The binder covers a patch where an acidic helix face, flanked by aromatic side chains, meets a short loop. The target is an L,D-transpeptidase catalytic domain-containing protein from Verrucomicrobiota, and the binder is a nanobody, numbered sequentially rather than by an antibody scheme. All structures and binding effects here are computed, not measured.

Target: MRNFKFLEDLARYNPHAKTLLHINIGEQKLYVIDVPSQKSEQEYTISTSENEPSYEEGSNGTPMGWFEISEKIGAEAPSGMVFKGRKATGKCFWEYPKEEQSSDFVTTRILRLNGLEAGVNDNTLSRYVYIHGTNHENDIGIPKSHGCIRMLNKDVIELFDFTPVKTMLYIER

Starting binder: DVQLQESGGGLVQAGGSLRLSCAASGSIFSFIAVGWWRQAPGKEREFVARIYSSGRTLLADSVKGRFTISIDSAENTLALQMNRLKPEDTAVYYCFADDRGDYWGQGTQVTVSS

The predicted pose of the binder on its target:
Amino acid sequence: MRNFKFLEDLARYNPHAKTLLHINIGEQKLYVIDVPSQKSEQEYTISTSENEPSYEEGSNGTPMGWFEISEKIGAEAPSGMVFKGRKATGKCFWEYPKEEQSSDFVTTRILRLNGLEAGVNDNTLSRYVYIHGTNHENDIGIPKSHGCIRMLNKDVIELFDFTPVKTMLYIER
Amino acid sequence: DVQLQESGGGLVQAGGSLRLSCAASGSIFSFIAVGWWRQAPGKEREFVARIYSSGRTLLADSVKGRFTISIDSAENTLALQMNRLKPEDTAVYYCFADDRGDYWGQGTQVTVSS
Repeated sequence: MRNFKFLEDLARYNPHAKTLLHINIGEQKLYVIDVPSQKSEQEYTISTSENEPSYEEGSNGTPMGWFEISEKIGAEAPSGMVFKGRKATGKCFWEYPKEEQSSDFVTTRILRLNGLEAGVNDNTLSRYVYIHGTNHENDIGIPKSHGCIRMLNKDVIELFDFTPVKTMLYIER
Repeated sequence: DVQLQESGGGLVQAGGSLRLSCAASGSIFSFIAVGWWRQAPGKEREFVARIYSSGRTLLADSVKGRFTISIDSAENTLALQMNRLKPEDTAVYYCFADDRGDYWGQGTQVTVSS
């Protein structure tokens, strides 16, 4: 059984939480934890920032600590739908010219992160840090993003459907 | 191109059971998710149940505890077991697959008499 020491602090942020998302940057994994049993019920491979974790605007580092899911965008969009400025473009990534596909698109679903640690990560929402899909699925498992948490498109659809707003999230090294 | 064909609809008394099946032209395990939607006359199509490639299932609140969604790997079919049926369950039931686009079956009528 995994030891989730951070669960001791969860009640400080949400004493009624039944589900916790846990991101381990070193493992490049996202775990879905059932709080009453303290067991991981699902895991996904992810891609976080290629840069060191950071709380700073412009660092392109993935922030750490305690968050909640504040907003969900892209319900029922087809897999591969490209988002720009948090709005569906109406095109899936394969409909773009090949040279544009070298850019990392935000695809499929967006779950926005809101930092809960005052003075530490509470700028995360304004930094536009998301959990989202990508057209660069071959990079999943490798830290290659510019701050966001990227997932396989099929995985982010499932996570999205089972993750209500205000779900707690903990990110650590 | 994905082809979906429902079967198993019919007339049943309230409290009864029906099992719907959906056959797919390709491997049902290759889809991101497969599931069931329904549409009663004069109403919008509504979600019933979905099963993901991981094996996780999601059911609408109105059918939780009464309906079960599953995949029969030997038959390459999606199934919806419907128990304790109510007149409110009367609808056309559509098989649905998400595979880089939305694919729908033709629908099968389920009628629950009081």

The target's helix carries Lys154, Ile157, Glu158, Asp161 and Phe162, and its loop runs from Glu76 to Ser79. Each design makes swaps in the reference, the best binder so far, and is compared with it.

## Design 1: positions 57, 58 and 98

Thr57Ile and Leu58Ile alter CDR2 residues that respectively graze and rest on the target's Phe162. Asp98Arg replaces a CDR3 acid that brushes Ser79 and Ile157. If these swaps are engineered into the binder, the target is predicted to find it a tighter partner.

Ile57 still only grazes Phe162, while Ile58 adds contact with Asp161. Arg98 forms a salt bridge with the target's Glu76 and hydrogen-bonds to its backbone, which may outweigh repulsion from the target's nearby Arg109. No swap is isolated, and all three enter the reference.

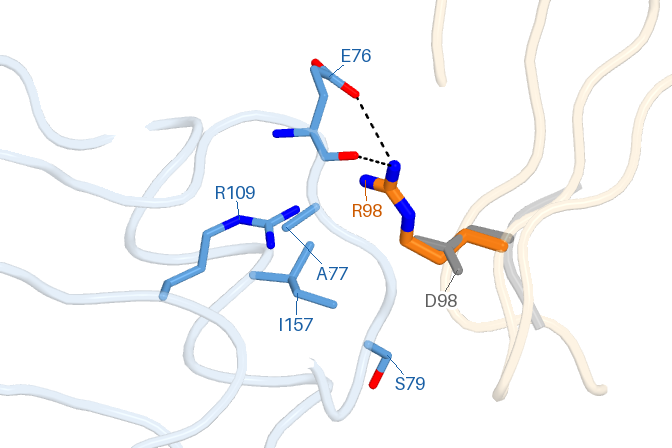
Asp98Arg near Glu76 and Arg109, with the old side chain gray, the new one orange and target residues blue. In every panel, a dashed line is a polar contact in that particular model; the text counts only contacts that most of the models share.

## Design 2: position 50 and CDR3

Arg50Phe replaces CDR2's salt-bridging partner for the target's Glu76 and Asp161. Arg98Lys, Asp99Asn and Arg100Ala alter residues meeting Glu76, Ser79 and Trp94, respectively. With these in place, predicted binding falls sharply.

The complex has no reliable arrangement. Phenylalanine cannot pair with acids, a plausible cause among several.

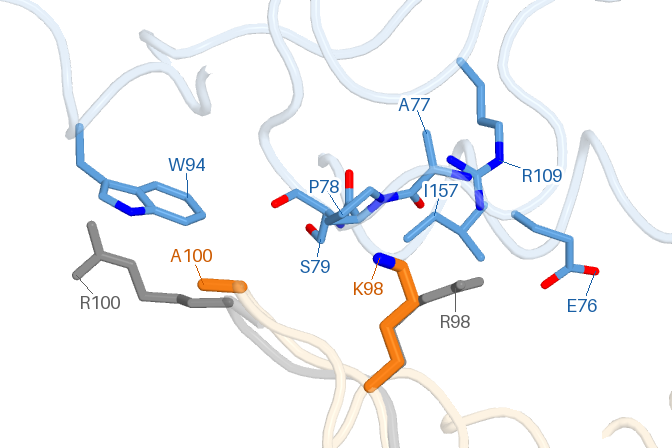
Arg98Lys and Arg100Ala near the target's Glu76 and Trp94, overlaid on the reference pose.

## Design 3: position 52

Tyr52Arg replaces a CDR2 ring that lies against the target's Glu158, Asp161 and Phe162 and hydrogen-bonds to Asp161. Through this one swap the binder is modified, and its predicted affinity drops steeply.

The binder cannot be placed with confidence. Although a positive charge looks suited to these acids, the site apparently needs tyrosine's shape and hydroxyl.

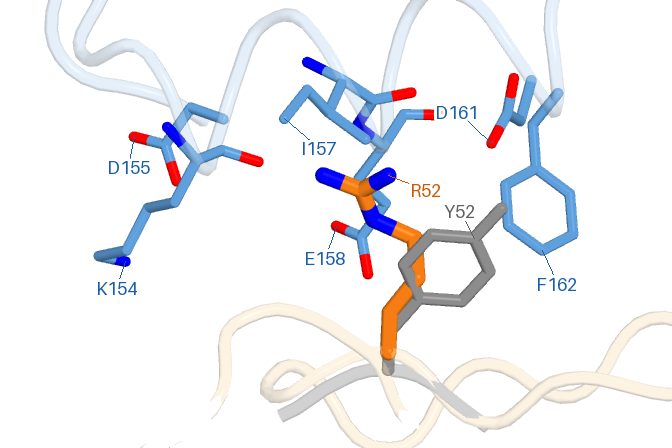
Tyr52Arg beside the target's Glu158, Asp161 and Phe162, overlaid on the reference pose.

## Design 4: all three CDRs

Ala33Ser changes a CDR1 residue without steady contact, and Ile57Arg one that skims the target's Phe162. Arg98His replaces a partner of Glu76, and Asp102Asn an acid barely reaching Glu76 and Pro78. Together they seem to enhance predicted affinity.

His98 nestles against the target's Pro78 and Ile157, hydrogen-bonding to Arg109 and the Ala77 backbone. Asn102 bonds to the Glu76 backbone. Ser33 and Arg57 add no contacts, but the binder's Arg56 gains a salt bridge to Glu158, and its Asp99 a backbone-to-backbone hydrogen bond with Ser79. Relief of like-charge repulsion at 98 and 102 may contribute, though credit cannot be divided. This becomes the reference.

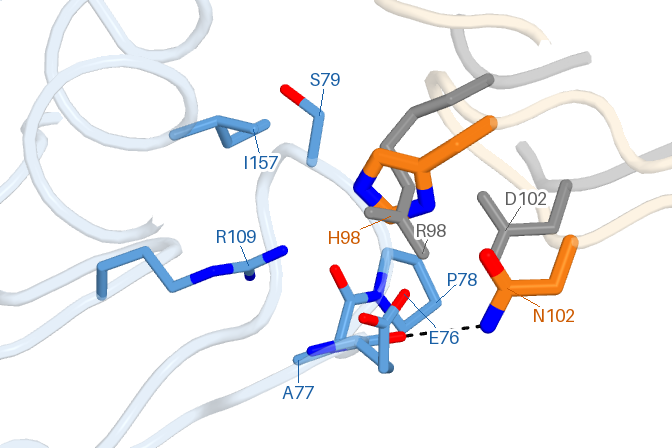
Arg98His and Asp102Asn beside the target's Glu76, Ala77, Pro78 and Arg109.

## Design 5: positions 50, 58, 99 and 100

Arg50Asn and Ile58Ser alter neighbors of the target's Asp161, while Asp99Asn and Arg100Glu alter the partners of Ser79 and Trp94. Under these swaps, modelled binding is much worse.

No dependable pose emerges. Losing both Arg50's charge and the hydrophobic cover on the target's Phe162 could explain it.

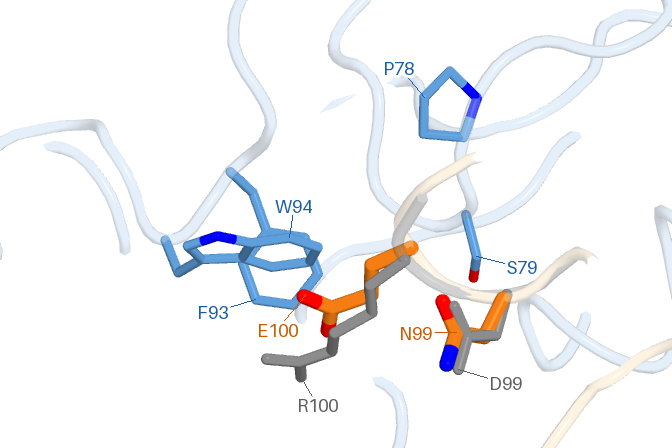
Arg100Glu and Asp99Asn near the target's Trp94 and Ser79, overlaid on the reference pose.

## Design 6: positions 52, 99 and 102

Tyr52Ser removes the ring on the target's helix, while Asp99Met and Asn102His change residues bonded to its loop backbone. If these are introduced, the target is expected to find the binder a far looser partner.

Placement becomes uncertain. Serine keeps a hydroxyl but probably lacks tyrosine's reach, and the CDR3 swaps may add to the loss.

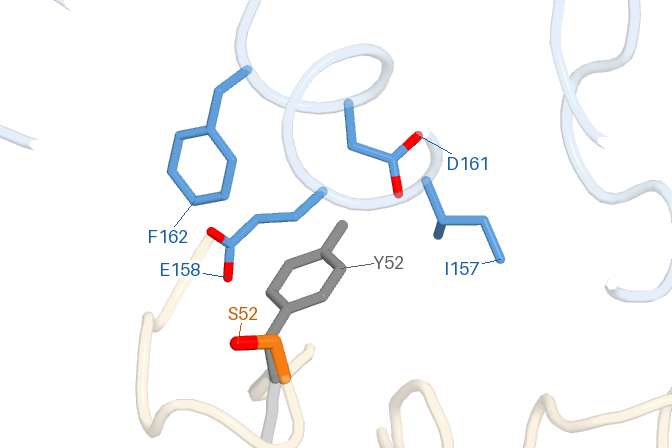
Tyr52Ser near the target's Asp161 and Phe162, overlaid on the reference pose.

## Design 7: positions 29, 56, 98 and 102

Phe29Ser changes a CDR1 residue with no lasting contact. Arg56Thr replaces a CDR2 partner of the target's Tyr44, Glu158 and Phe162, while His98Lys and Asn102Ser alter residues bonded to its loop. With these in place, computed binding falls greatly.

The contacts cannot be read reliably. Threonine is probably too short to substitute for Arg56, and lysine may restore repulsion with the target's Arg109.

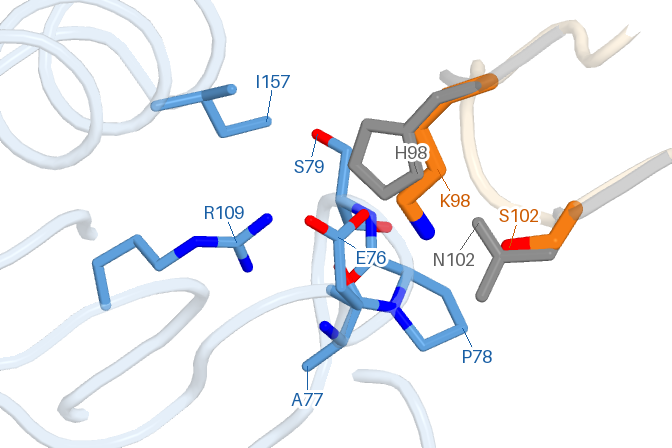
His98Lys and Asn102Ser near the target's Glu76 and Arg109, overlaid on the reference pose.

## Design 8: position 56

Arg56Lys keeps the charge of a residue that hydrogen-bonds to the target's Tyr44, pairs with Glu158 and leans on Phe162. The swap seems to diminish predicted affinity severely.

Lys56 retains only the Phe162 contact. Arginine's broad guanidinium group can apparently engage Tyr44 and Glu158 together, as lysine's single amine does not.

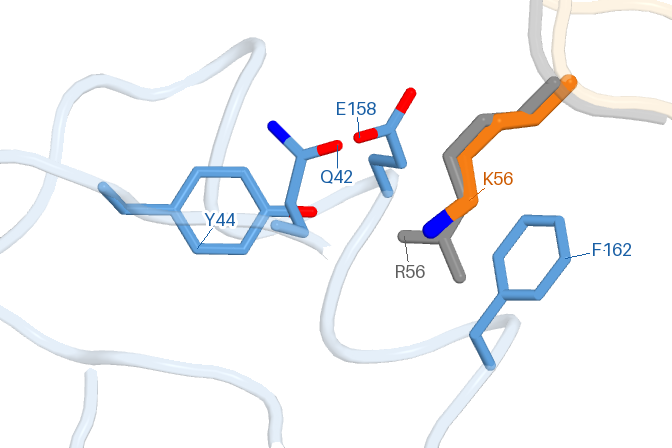
Arg56Lys among the target's Tyr44, Glu158 and Phe162.

## Design 9: position 58

Ile58Leu restores the starting residue where isoleucine touches the target's Asp161 and Phe162. The binder changes only through this swap, and its predicted affinity rises.

Leu58 keeps Phe162 but leaves Asp161, and the binder's framework Trp37 now meets Glu76. Branching farther from the backbone may let the binder seat better, suggesting that design 1 gained despite its isoleucine at 58. This becomes the reference.

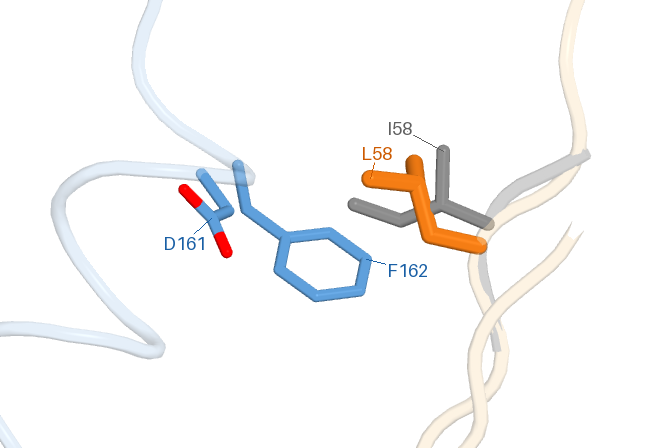
Ile58Leu beside the target's Asp161 and Phe162.

## Design 10: CDR2 and position 98

Tyr52His, Ser54Tyr and Leu58Ser alter residues on the target's helix, where Ser54 hydrogen-bonds to Glu158. His98Trp enlarges the ring beside Pro78 and Ile157. Under these swaps, predicted binding is far worse.

No convincing complex forms. Lost packing at 52 and 58, or crowding at 54 and 98, could be responsible.

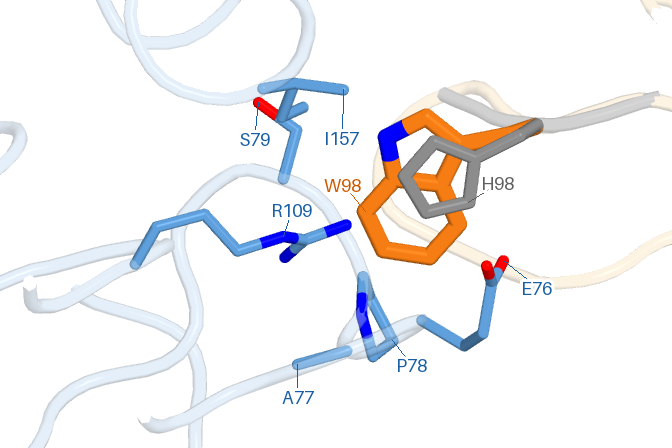
His98Trp near the target's Pro78, Arg109 and Ile157, overlaid on the reference pose.

## Design 11: position 54 and CDR3

Ser54Arg replaces a hydrogen-bond partner of the target's Glu158. Asp99Tyr, Arg100Glu and Asn102Phe change the residues meeting Ser79, Trp94 and Glu76. If these are built in, the target should, by computation, find a much looser partner.

Arg54 reaches the target's Tyr44 and pairs with Asp155 and Glu158, but the binder's Arg56 loses its own bridge to Glu158, perhaps through competition. Glu100 still touches Trp94. Tyr99 and Phe102, the latter against Ala77 and Pro78, lose their backbone bonds, and His98 trades Ala77 and Ile157 for Ser79. The new contacts apparently cannot repay the disrupted network.

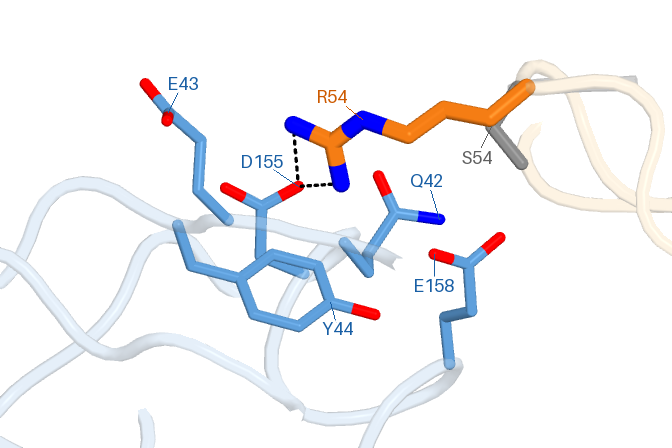
Ser54Arg near the target's Tyr44, Asp155 and Glu158.

## Design 12: positions 52, 54, 56 and 99

Tyr52Lys, Ser54Tyr and Arg56Phe replace the residues surrounding the target's Glu158, and Asp99Tyr changes Ser79's partner. With these in place, expected binding falls steeply.

The pose is unresolved. Positions 52 and 56 have each proved sensitive alone, so either could suffice.

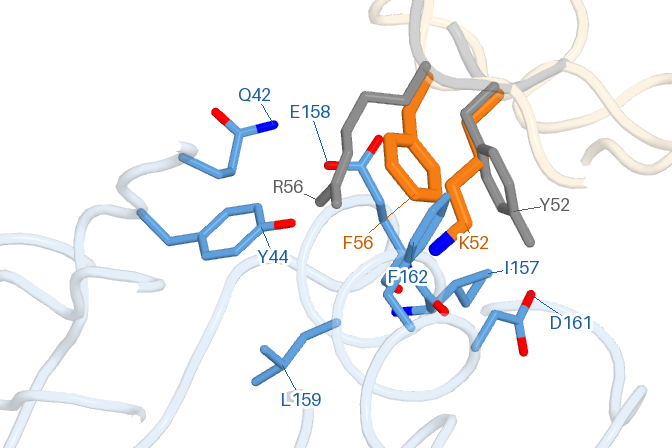
Tyr52Lys and Arg56Phe near the target's Tyr44, Glu158 and Phe162, overlaid on the reference pose.

## Design 13: positions 32, 52, 53 and 58

Ile32Leu alters CDR1's contact with the target's Lys154 and Ile157. Tyr52Trp and Leu58Val change neighbors of Phe162, and Ser53Ile a residue grazing Lys154. Through these swaps, modelled affinity drops markedly.

No placement is trustworthy. The swaps are mostly conservative, hinting that exact shape matters.

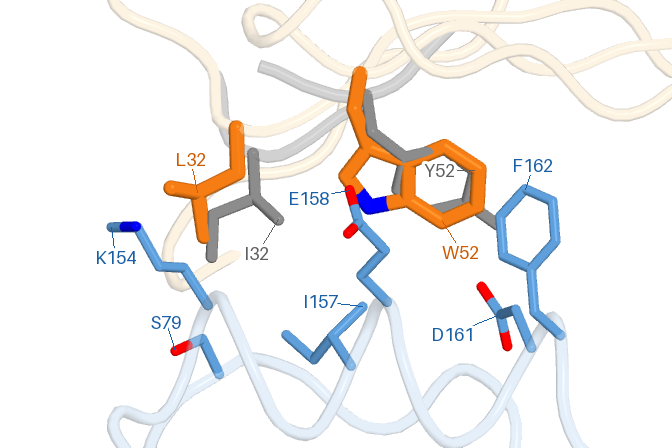
Tyr52Trp and Ile32Leu near the target's Lys154, Ile157 and Phe162, overlaid on the reference pose.

## Design 14: position 52

Tyr52Trp now comes alone, enlarging the ring that bonds to the target's Asp161. It seems to diminish computed affinity drastically.

The pose is again uncertain, so this swap could account for design 13. Aromaticity appears insufficient without tyrosine's size and hydroxyl.

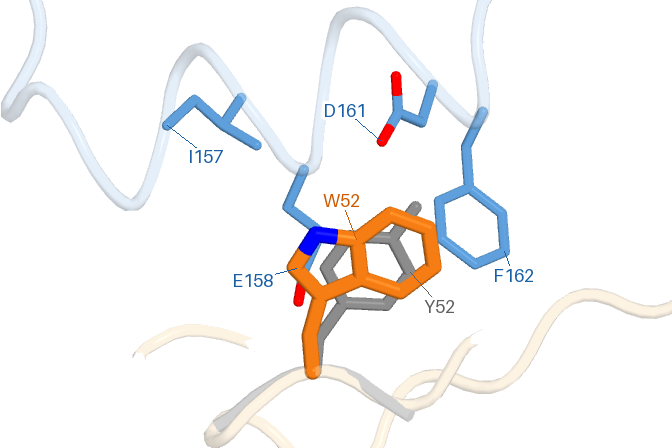
Tyr52Trp beside the target's Glu158, Asp161 and Phe162, overlaid on the reference pose.

## Design 15: positions 32, 57, 58 and 100

Ile32Asp puts an acid by the target's Lys154 and Ile157. Arg57Ser and Leu58Val shorten residues near Phe162, and Arg100Gly removes the side chain on Trp94. Under these swaps, predicted binding is much worse.

The binder finds no settled position, plausibly because packing is stripped from several places at once.

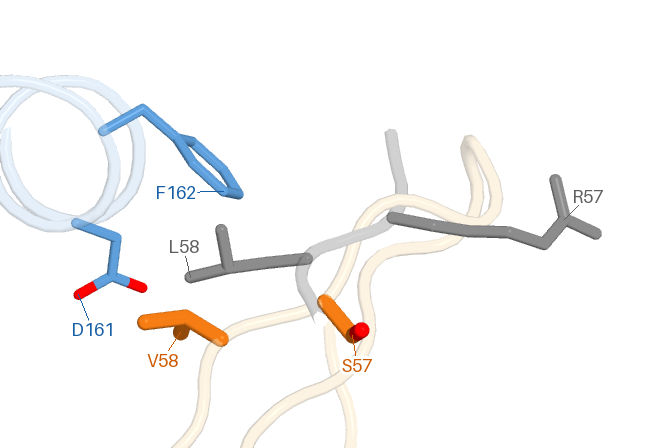
Leu58Val and Arg57Ser near the target's Asp161 and Phe162.

## Design 16: positions 32, 50 and 58

Ile32Tyr enlarges the contact with the target's Lys154 and Ile157, Arg50Val removes the charge facing Glu76 and Asp161, and Leu58Met alters Phe162's partner. If these are made, the target is predicted to find a far looser partner.

The arrangement is doubtful. Every design lacking Arg50 fares this way, though none isolates it.

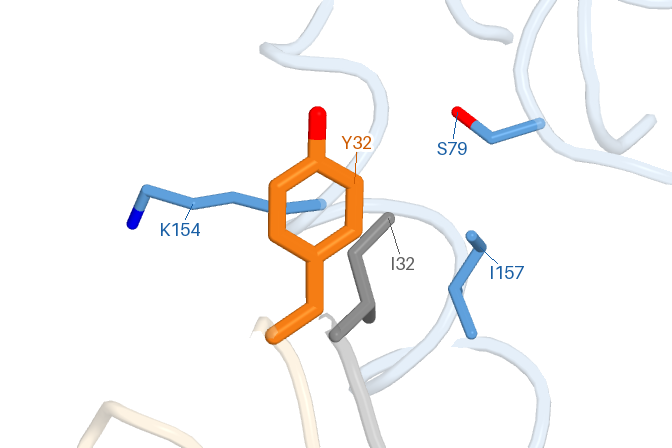
Ile32Tyr near the target's Ser79, Lys154 and Ile157.

## Design 17: positions 32, 52, 58 and 99

Tyr52Phe deletes the hydroxyl bonded to the target's Asp161. Ile32Leu, Leu58Ala and Asp99His change partners of Ile157, Phe162 and Ser79. With these in place, predicted binding falls sharply.

No clear pose remains. The missing hydroxyl may matter, but so may the shortened side chain at 58.

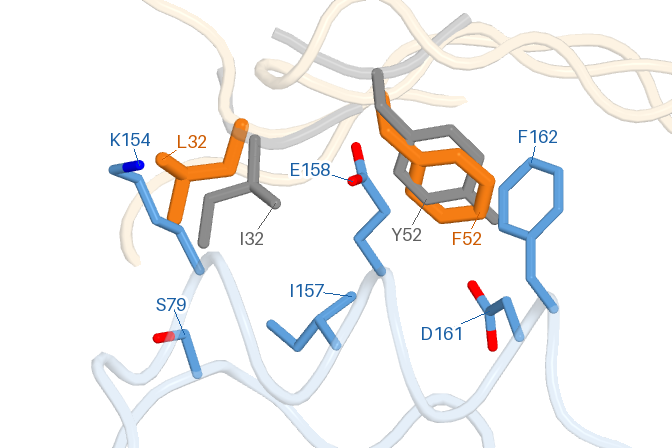
Tyr52Phe and Ile32Leu near the target's Ile157 and Asp161, overlaid on the reference pose.

## What the target wants

Design 9 is the best overall, with a confidently modelled interface and far better predicted binding than the start. It carries Ala33Ser, Thr57Arg, Asp98His and Asp102Asn.

Final binder: DVQLQESGGGLVQAGGSLRLSCAASGSIFSFISVGWWRQAPGKEREFVARIYSSGRRLLADSVKGRFTISIDSAENTLALQMNRLKPEDTAVYYCFAHDRGNYWGQGTQVTVSS

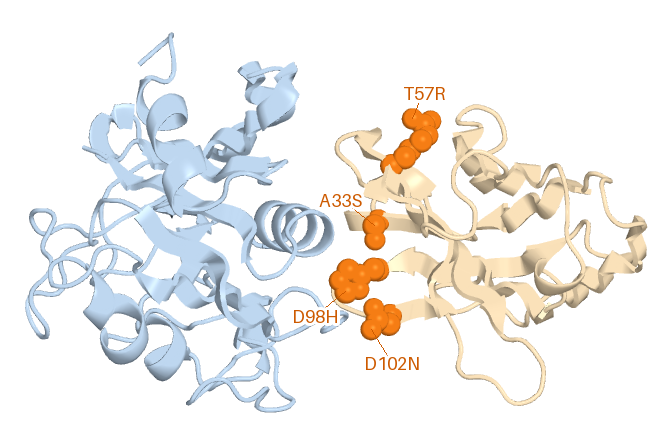
The final complex, with the target pale blue, the binder pale orange and side chains differing from the start as orange spheres.

Against the target's helix, the predictions favor tyrosine at binder position 52, arginine at 56 and leucine at 58, each supported by a single-swap comparison. With less direct evidence, they favor Arg50 between the target's Glu76 and Asp161, a small polar Ser54 by Glu158, and hydrophobic Ile32 against Lys154 and Ile157.

Along the target's loop, they favor the binder's His98 and Asn102, which can hydrogen-bond without bringing like charges together, with Asp99 holding backbone contact and Arg100 lying on the target's Trp94. They argue against replacing Tyr52, treating lysine as equivalent to Arg56, or adding bulk and charge at the expense of existing hydrogen bonds.